# Tuning a minibinder against an NmrA-like protein

The target is an NmrA-like family protein from Chitinophaga jiangningensis.

Target sequence: MENVLLPTSGIAGGKLYDPTPAHLKVPYIATWDIGTFAVKAFEDPAAFIGKTLDLAGDQLTASEIAAKIGNKLQKSITHVQVPITVLTEQSPLLGELFSHLNAQGYPQVDIAALKTIHPGLLSFSEWLETTQVIPV

Starting binder: RIRYRSAASSGPGWKIQGVDRDPEDDEREVRLTNPTFELELFVPADEELDEEDREEIRRLVDRDVRAAQ

Structure prediction before any mutation:
Amino acid sequence: MENVLLPTSGIAGGKLYDPTPAHLKVPYIATWDIGTFAVKAFEDPAAFIGKTLDLAGDQLTASEIAAKIGNKLQKSITHVQVPITVLTEQSPLLGELFSHLNAQGYPQVDIAALKTIHPGLLSFSEWLETTQVIPV
Amino acid sequence: RIRYRSAASSGPGWKIQGVDRDPEDDEREVRLTNPTFELELFVPADEELDEEDREEIRRLVDRDVRAAQ
């Protein structure tokens, strides 16, 4: 979640720059919630041993993220996809990775099941209410 | 108390895995991964986590994930 508010995301200029297509749903989780799941895994190994769980507090498109930030800031925020060719020029590894991820998509995360483990798991809107977003 | 190893940059698509270690091992292991990043956490196998331990884990994960961004 926190990456979305970095200066390089373009929020100050009314843009959300991201390499993902506008309609692709991407899983997001607050970094603090990642740590809480680590604690849960140490405290209840039987629920986690031999399993790989996908983590998300919310699963949203870049357009939905931009709309939610814009509503919080009362500002028009528009998603702009960064072309894979631009990303490849910066890092061939990242260009290849995001080309694959954009084609494959992301598995749907069972957020309701995660909330059974961690009831305080933040949606993106809930995270925005708890974070200090500074308009630039 | 809490030992860790990390590599690469952070991105979307986080997963958690409880690692099945040898019963003779004196540590428990949890792995946090995304497509470009891995964080391994280790805690003594015979220790119950108190509130300080839980908060230390959360701070460590928060720090390392943010640094990788």

All structures and binding outcomes here are computed, not measured.

## The strand pairing and helix face

Q: The starting binder is our first reference, the design to beat. Its I16 touches target F37, F48 and L55 and pairs backbones with L53; P35 meets target L97, and V65 target T31. Suppose we introduce I16->T/P35->L/V65->A. What happens to binding?

A: It is predicted to weaken. The binder shifts, L35 moves to target V26, P27 and Y106, and T16 has no lasting partner. Threonine may be too small and polar for that hydrophobic patch.

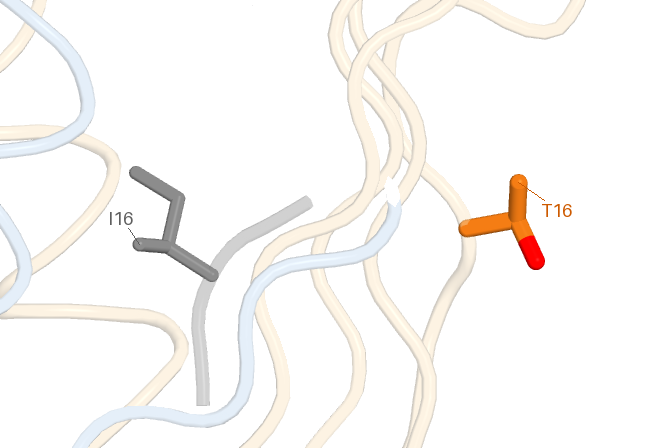
I16->T, with the old binder overlaid on the new pose and no target residue near enough to draw; close-ups show old side chains gray, new ones orange and target residues blue. Each close-up shows one of several predicted models, with close polar atoms joined by dashes; the text follows the consensus of the predictions, so the two can differ.

Q: Binder K15 and R54 form salt bridges with target D54 and E43, V65 meets target T31, and binder F42 grazes target F42. Does K15->R/F42->M/R54->L/V65->F hold on as well?

A: No, less well in the prediction, and it cannot be placed reliably. Leucine cannot replace R54's salt bridge, which may contribute.

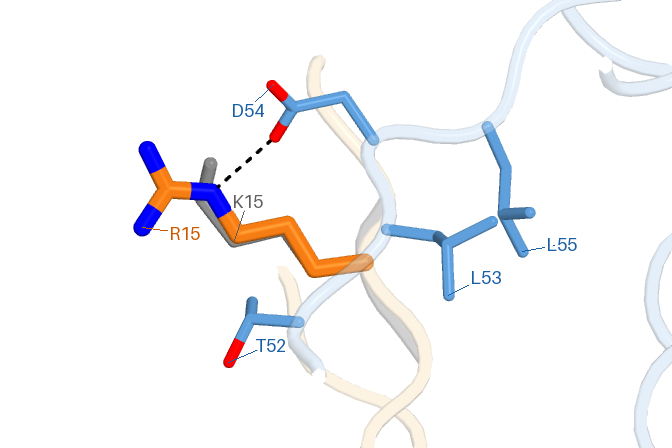
K15->R beside target T52, L53, D54 and L55.

Q: Assume G13->Q/I16->L/R28->Y. G13 grazes target P27, I16 occupies its hydrophobic patch, and R28 hydrogen-bonds to the backbone of target F42. Is binding predicted to drop?

A: No, it is predicted to rise, and this becomes the reference. Q13 reaches target Y106, L16 keeps the pairing while trading target F48 for A41, and Y28 lies against target F42 and P45. Better coverage of nonpolar surface is plausible, though no mutation is isolated.

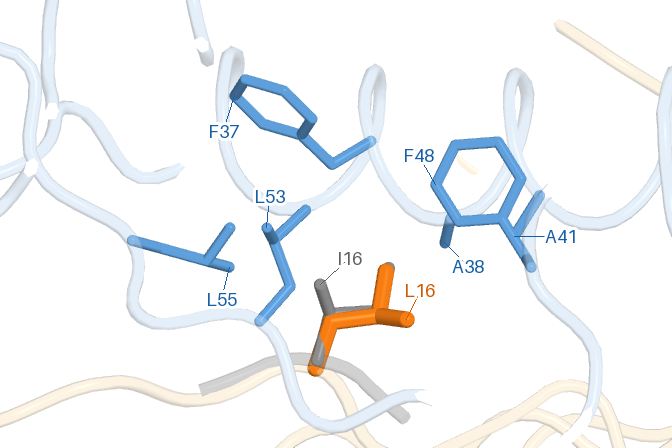
I16->L among target F37, A41, F48, L53 and L55.

Q: L32 and V61 both touch target I34, L41 meets target F42, and R66 forms a salt bridge with target E2. Will L32->R/L41->Q/V61->T/R66->Y engage the target more strongly?

A: No, predicted binding is far weaker, with no dependable placement. Three hydrophobic contacts turn polar or charged, probably making them costly to bury, and the charge facing target E2 disappears.

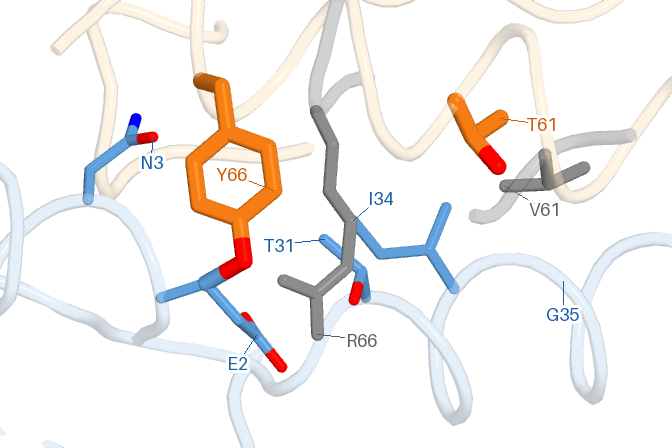
V61->T/R66->Y near target E2, N3, T31, I34 and G35.

Q: L49 touches target F42, R58 lies along target W32, G35 and T36, and R66 pairs with target E2. Is binding lower or higher after L49->S/R58->K/R66->K?

A: Lower, as computed. K58 keeps its neighbours and adds target V39, but S49 leaves target F42, and K66 touches target E2 without a salt bridge. Those losses may explain the decline.

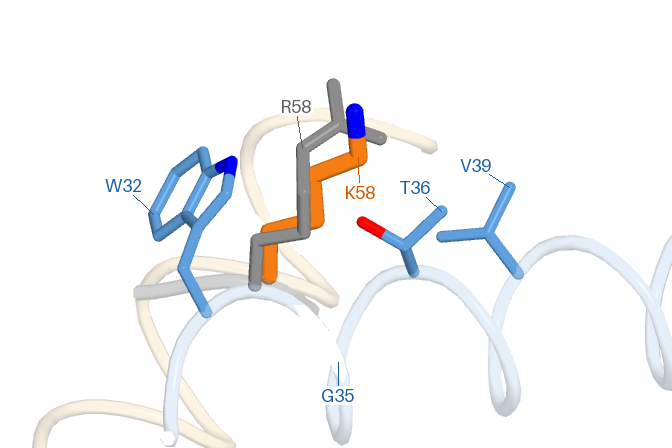
R58->K beside target W32, G35, T36 and V39.

## The sheet and its neighbours

Q: Q17 touches target T52, L32 covers target I34 and A38, and binder T36 skims target L94 and L97. How would Q17->Y/L32->Q/T36->I change the interaction?

A: It is predicted to weaken greatly, leaving no clear binding arrangement. This second polar replacement of L32 suggests the position needs a hydrophobic side chain, although both trials carry other mutations.

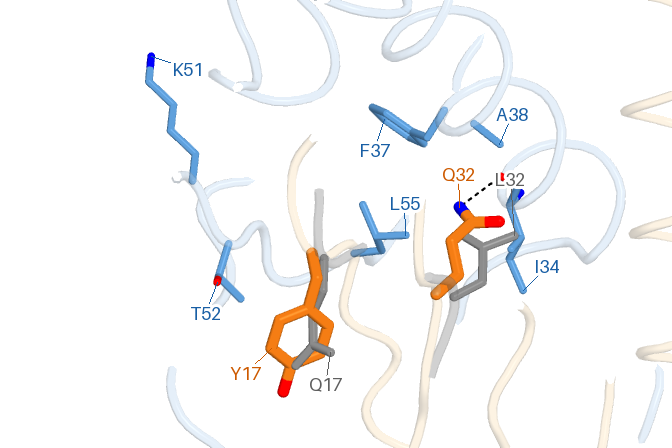
L32->Q/Q17->Y near target I34, A38 and T52.

Q: Suppose we make L16->Y/V30->K/D62->Y. L16 sits among target F37, A41 and L55, V30 covers target A38 and F42, and D62 hydrogen-bonds to target T31. What happens?

A: Predicted binding falls sharply, and the placement is uncertain. Tyrosine may crowd position 16, while K30 would bring charge onto nonpolar surface.

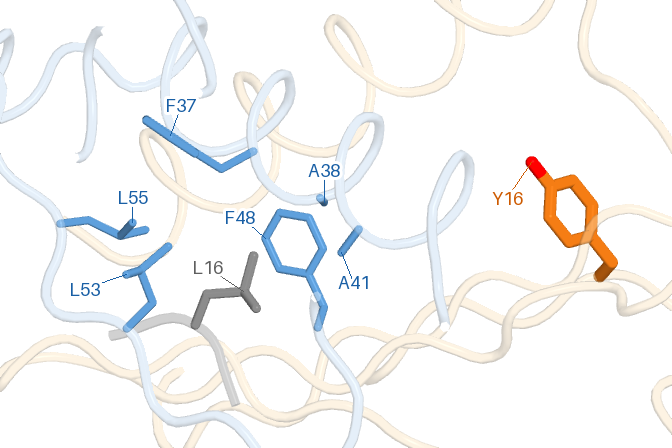
L16->Y, overlaid on the earlier design's pose, among target F37, A41, F48 and L55.

Q: L32 meets target I34 and A38, L41 target F42, and R59 target W32. Does the L32->I/L41->F/R59->H variant hold on as well?

A: No, its modelled grip is weaker. I32 and F41 keep their partners, while H59 loses target W32. That loss or the altered hydrophobic shapes could be responsible.

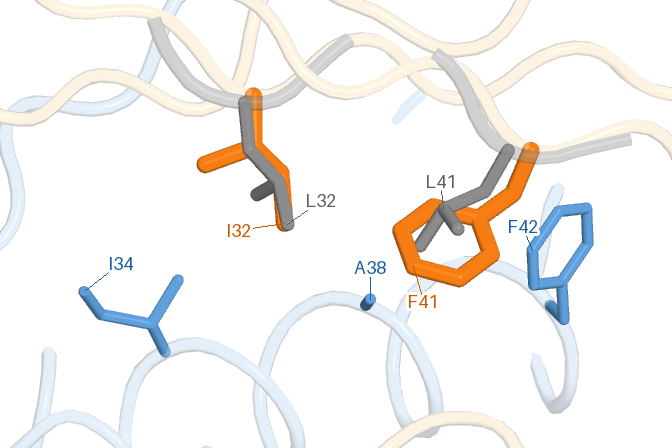
L32->I/L41->F beside target I34, A38 and F42.

## Along the binder helix

Q: Assume Q17->W/R58->M/V61->F. Q17 touches target T52, R58 lies along target W32, and V61 meets target I34 and G35. Is binding predicted to drop?

A: Yes, it is predicted to drop. M58 adds target V39 and F61 adds target T31 and A38, but V19 loses a backbone hydrogen bond to target G50. Extra bulk may unseat the sheet.

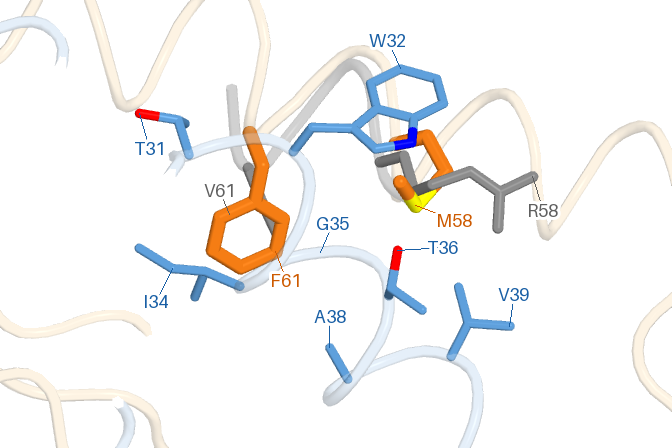
R58->M/V61->F against target T31, W32, I34, A38 and V39.

Q: L41 and L49 both touch target F42, and R66 pairs with target E2. Will L41->Y/L49->K/R66->L engage more strongly?

A: No, far less strongly in the prediction. Y41 stays on target F42, K49 only brushes it, and L66 turns to target T31. Thinner hydrophobic cover and the missing salt bridge probably contribute.

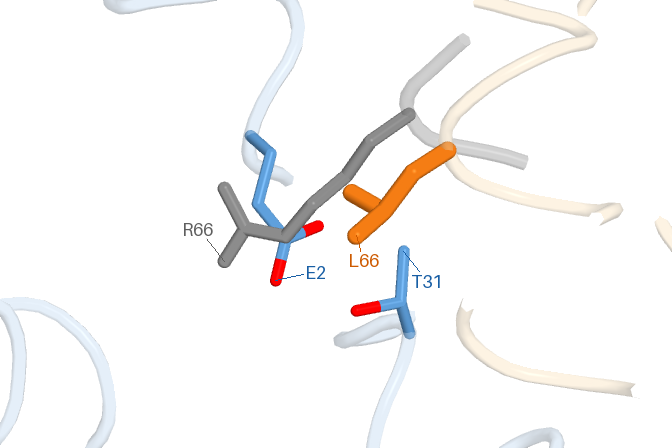
R66->L with target E2 and T31.

Q: G18 pairs backbones with target K51, R58 lies along target W32, G35 and T36, and D62 hydrogen-bonds to target T31. Is binding lower or higher after G18->T/R58->L/D62->N?

A: Predicted binding is lower. T18 bonds to target G50 instead, L58 trades target T36 for V39, and N62 loses the hydrogen bond. V19 also leaves target A41 and P45, suggesting a less snug strand.

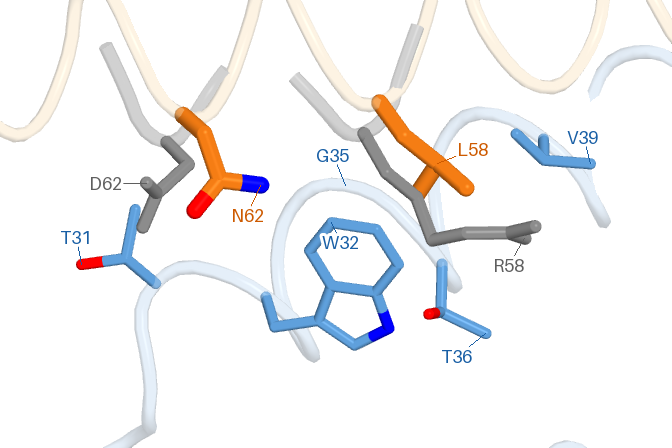
R58->L/D62->N beside target T31, W32, T36 and V39.

## The paired strand and its preceding loop

Q: S10 and D25 have no regular partners, G18 bonds to target K51, and V19 touches target A41, P45 and F48. How would S10->I/G18->S/V19->I/D25->N change the interaction?

A: It is predicted to strengthen, making this the reference. I10 reaches target L94, I19 adds target F42 and I49, and N25 stays free. Positions 18 and 19 lose backbone hydrogen bonds, but Q17 gains bonds to target T52. These and the added hydrophobic contact likely outweigh the loss.

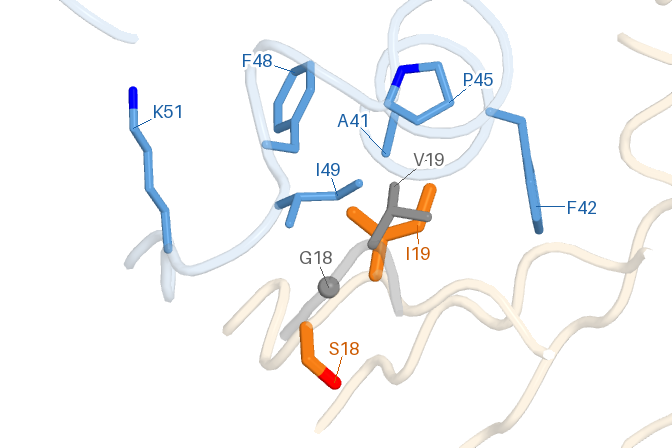
V19->I/G18->S near target F42, P45, F48, I49 and K51.

Q: Suppose we introduce P12->F/Q13->M/L49->R. P12 touches target V26, F98 and Y106, Q13 target Y106, and L49 now only skims the surface around target F42. What happens?

A: Binding is expected to weaken. Yet F12 and M13 both add target L101, and R49 hydrogen-bonds to the backbone of target F42. Although L32 loses target A38, the contacts offer no clear explanation.

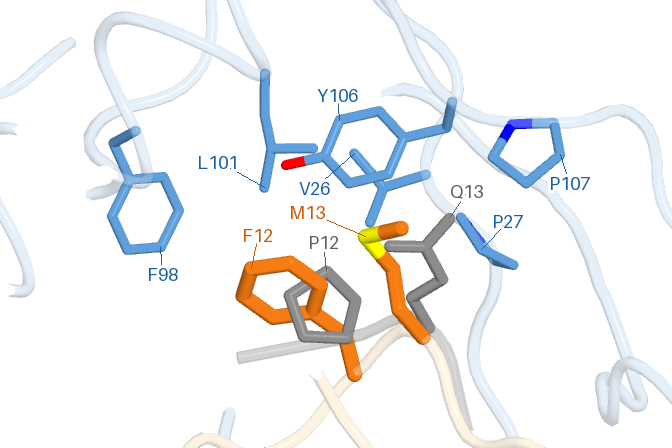
P12->F/Q13->M among target V26, F98, L101 and Y106.

## Around target W32 and F42

Q: Q13 meets target Y106, while E55 and R58 both touch target W32. Does Q13->L/E55->A/R58->L hold on as well?

A: No, less well by computation. L13 adds target L101 and P107, and L58 target V39. However, A55 leaves target W32 and I19 loses target A41 and F42, possibly the more valuable contacts.

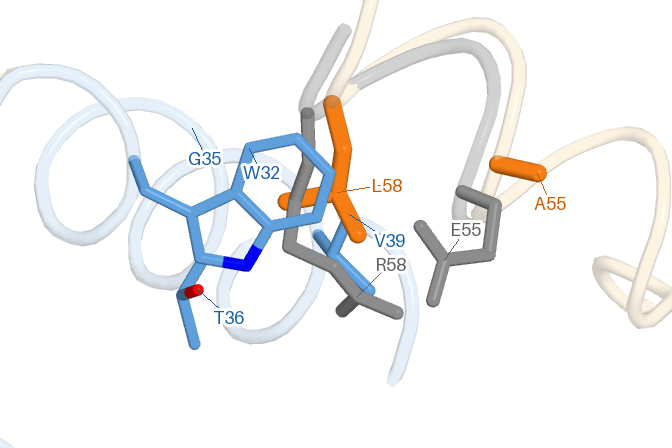
R58->L/E55->A near target W32, G35, T36 and V39.

Q: Assume the conservative mutations V30->I/L41->V/E55->D. V30 and L41 touch target F42, and E55 target W32. Is binding predicted to drop?

A: Yes, the predicted drop is large. I30 and V41 keep their partners, but the shorter D55 loses target W32, and L32 loses target A38. The sheet may need an exact fit, though these changes hardly explain so large an effect.

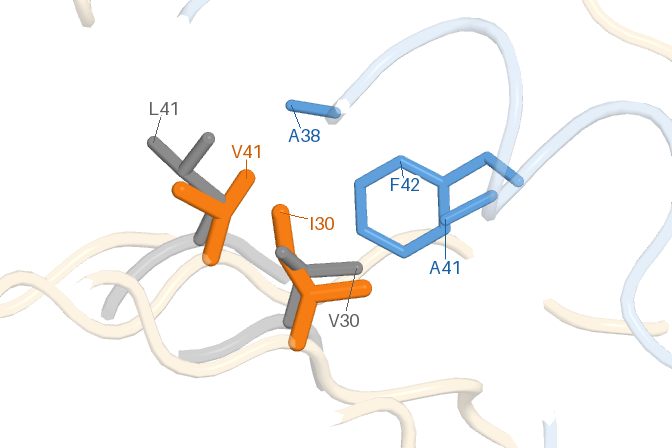
V30->I/L41->V beside target A38, A41 and F42.

Q: I19 spans target A41, F42, P45, F48 and I49, L41 meets target F42, and R58 lies along target W32. Will I19->L/L41->M/R58->Q engage more strongly?

A: No, less strongly as modelled. M41 retains its partner and Q58 hydrogen-bonds to target T36, but L19 merely grazes target I49. Branching near the backbone, shared by valine and isoleucine, may suit this strand position.

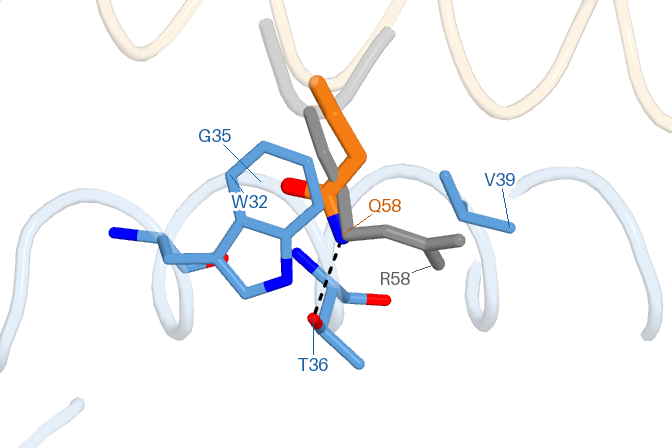
R58->Q beside target W32, G35, T36 and V39.

## Across the strand, loop and helix

Q: K15 pairs with target D54, L16 touches target F37 and L55, I57 target V39 and F42, and V61 target I34 and G35. Is binding lower or higher after K15->H/L16->I/I57->V/V61->W?

A: Much lower in the prediction, with no trustworthy placement. The starting binder accommodates I16, so likelier causes include losing lysine's charge and forcing tryptophan against the target helix.

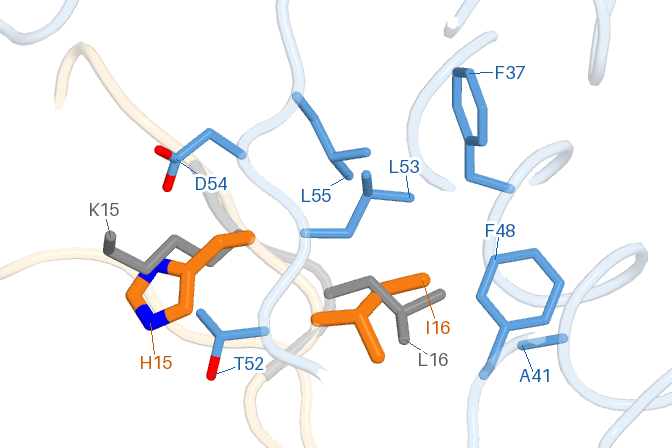
L16->I/K15->H near target F37, T52, D54 and L55.

Q: G11 brushes target F98, E52 has no consistent partner, and R58 lies along target W32, G35 and T36. How would G11->S/E52->A/R58->K change the interaction?

A: It is predicted to strengthen, and this becomes the reference. S11 brushes target L97, A52 stays free, and K58 keeps the same neighbours, so contacts do not explain the gain. R58->K also appears in an earlier losing trial: a combined result cannot grade each mutation.

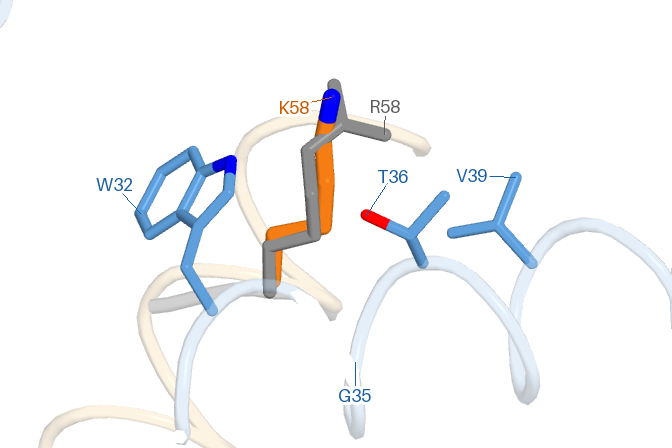
R58->K against target W32, G35, T36 and V39.

Q: Suppose we make Q13->F/L16->M/V43->Y/D62->L. Q13 meets target Y106, L16 target A41, F48 and L55, and V43 target F42, while D62 hydrogen-bonds to target T31. What happens?

A: Predicted binding weakens greatly. F13 adds target P27, D54 and P107, M16 adds target F37, and Y43 keeps its partner. But L62 cannot make the side-chain hydrogen bond, and P12 loses target F98 and Y106, perhaps displaced by its larger neighbour.

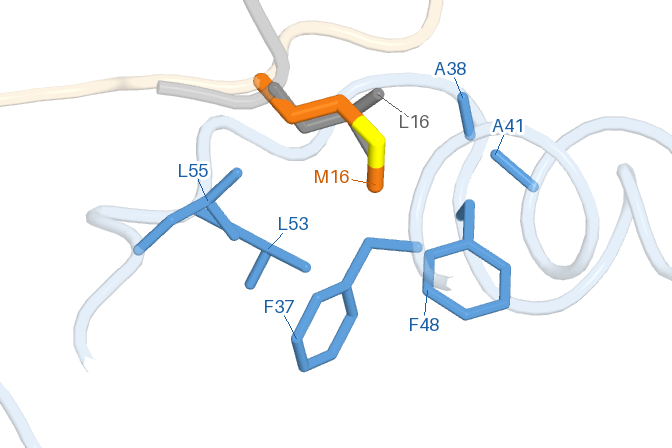
L16->M among target F37, A41, F48, L53 and L55.

## The whole interface

The best design carries G13->Q/I16->L/R28->Y, S10->I/G18->S/V19->I/D25->N and G11->S/E52->A/R58->K. It is predicted to bind far better than the start, with a confidently modelled interface.

Final binder: RIRYRSAASISPQWKLQSIDRDPENDEYEVRLTNPTFELELFVPADEELDEADREEIKRLVDRDVRAAQ

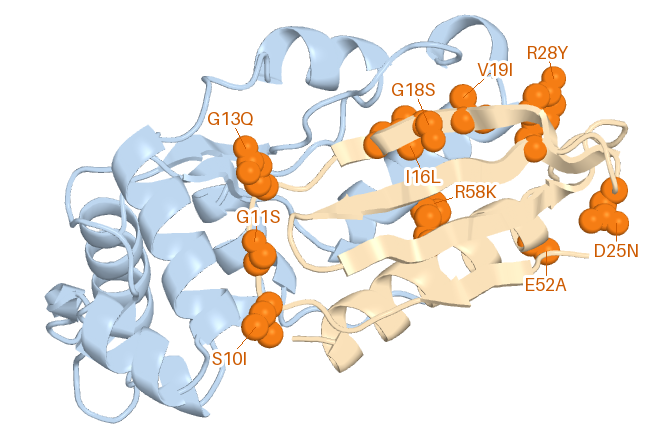
The final complex, with the target pale blue, the binder pale orange and side chains that differ from the start as orange spheres.

What does this target want? The predictions favor a binder strand that pairs backbones with target L53 and L55, with leucine at 16 and isoleucine at 19 filling the adjoining hydrophobic surface. They favor Y28 and the aliphatic V30, L41, V43 and I57 around target F42, with L32 and a compact V61 against target I34. In the loop, I10, P12 and Q13 cover target L94, F98 and Y106, while W14 meets target I29 and I34.

At the edges, the predictions favor positive K15, R54 and R66 opposite target D54, E43 and E2, a hydrogen bond from D62 to target T31, and long side chains at 55, 58 and 59 around target W32. Because mutations come in groups, each preference is an inference. The patterns to avoid are polar residues on the hydrophobic sheet face, aromatic bulk at binder positions 16 and 61, lost salt bridges, and new contacts that displace existing ones.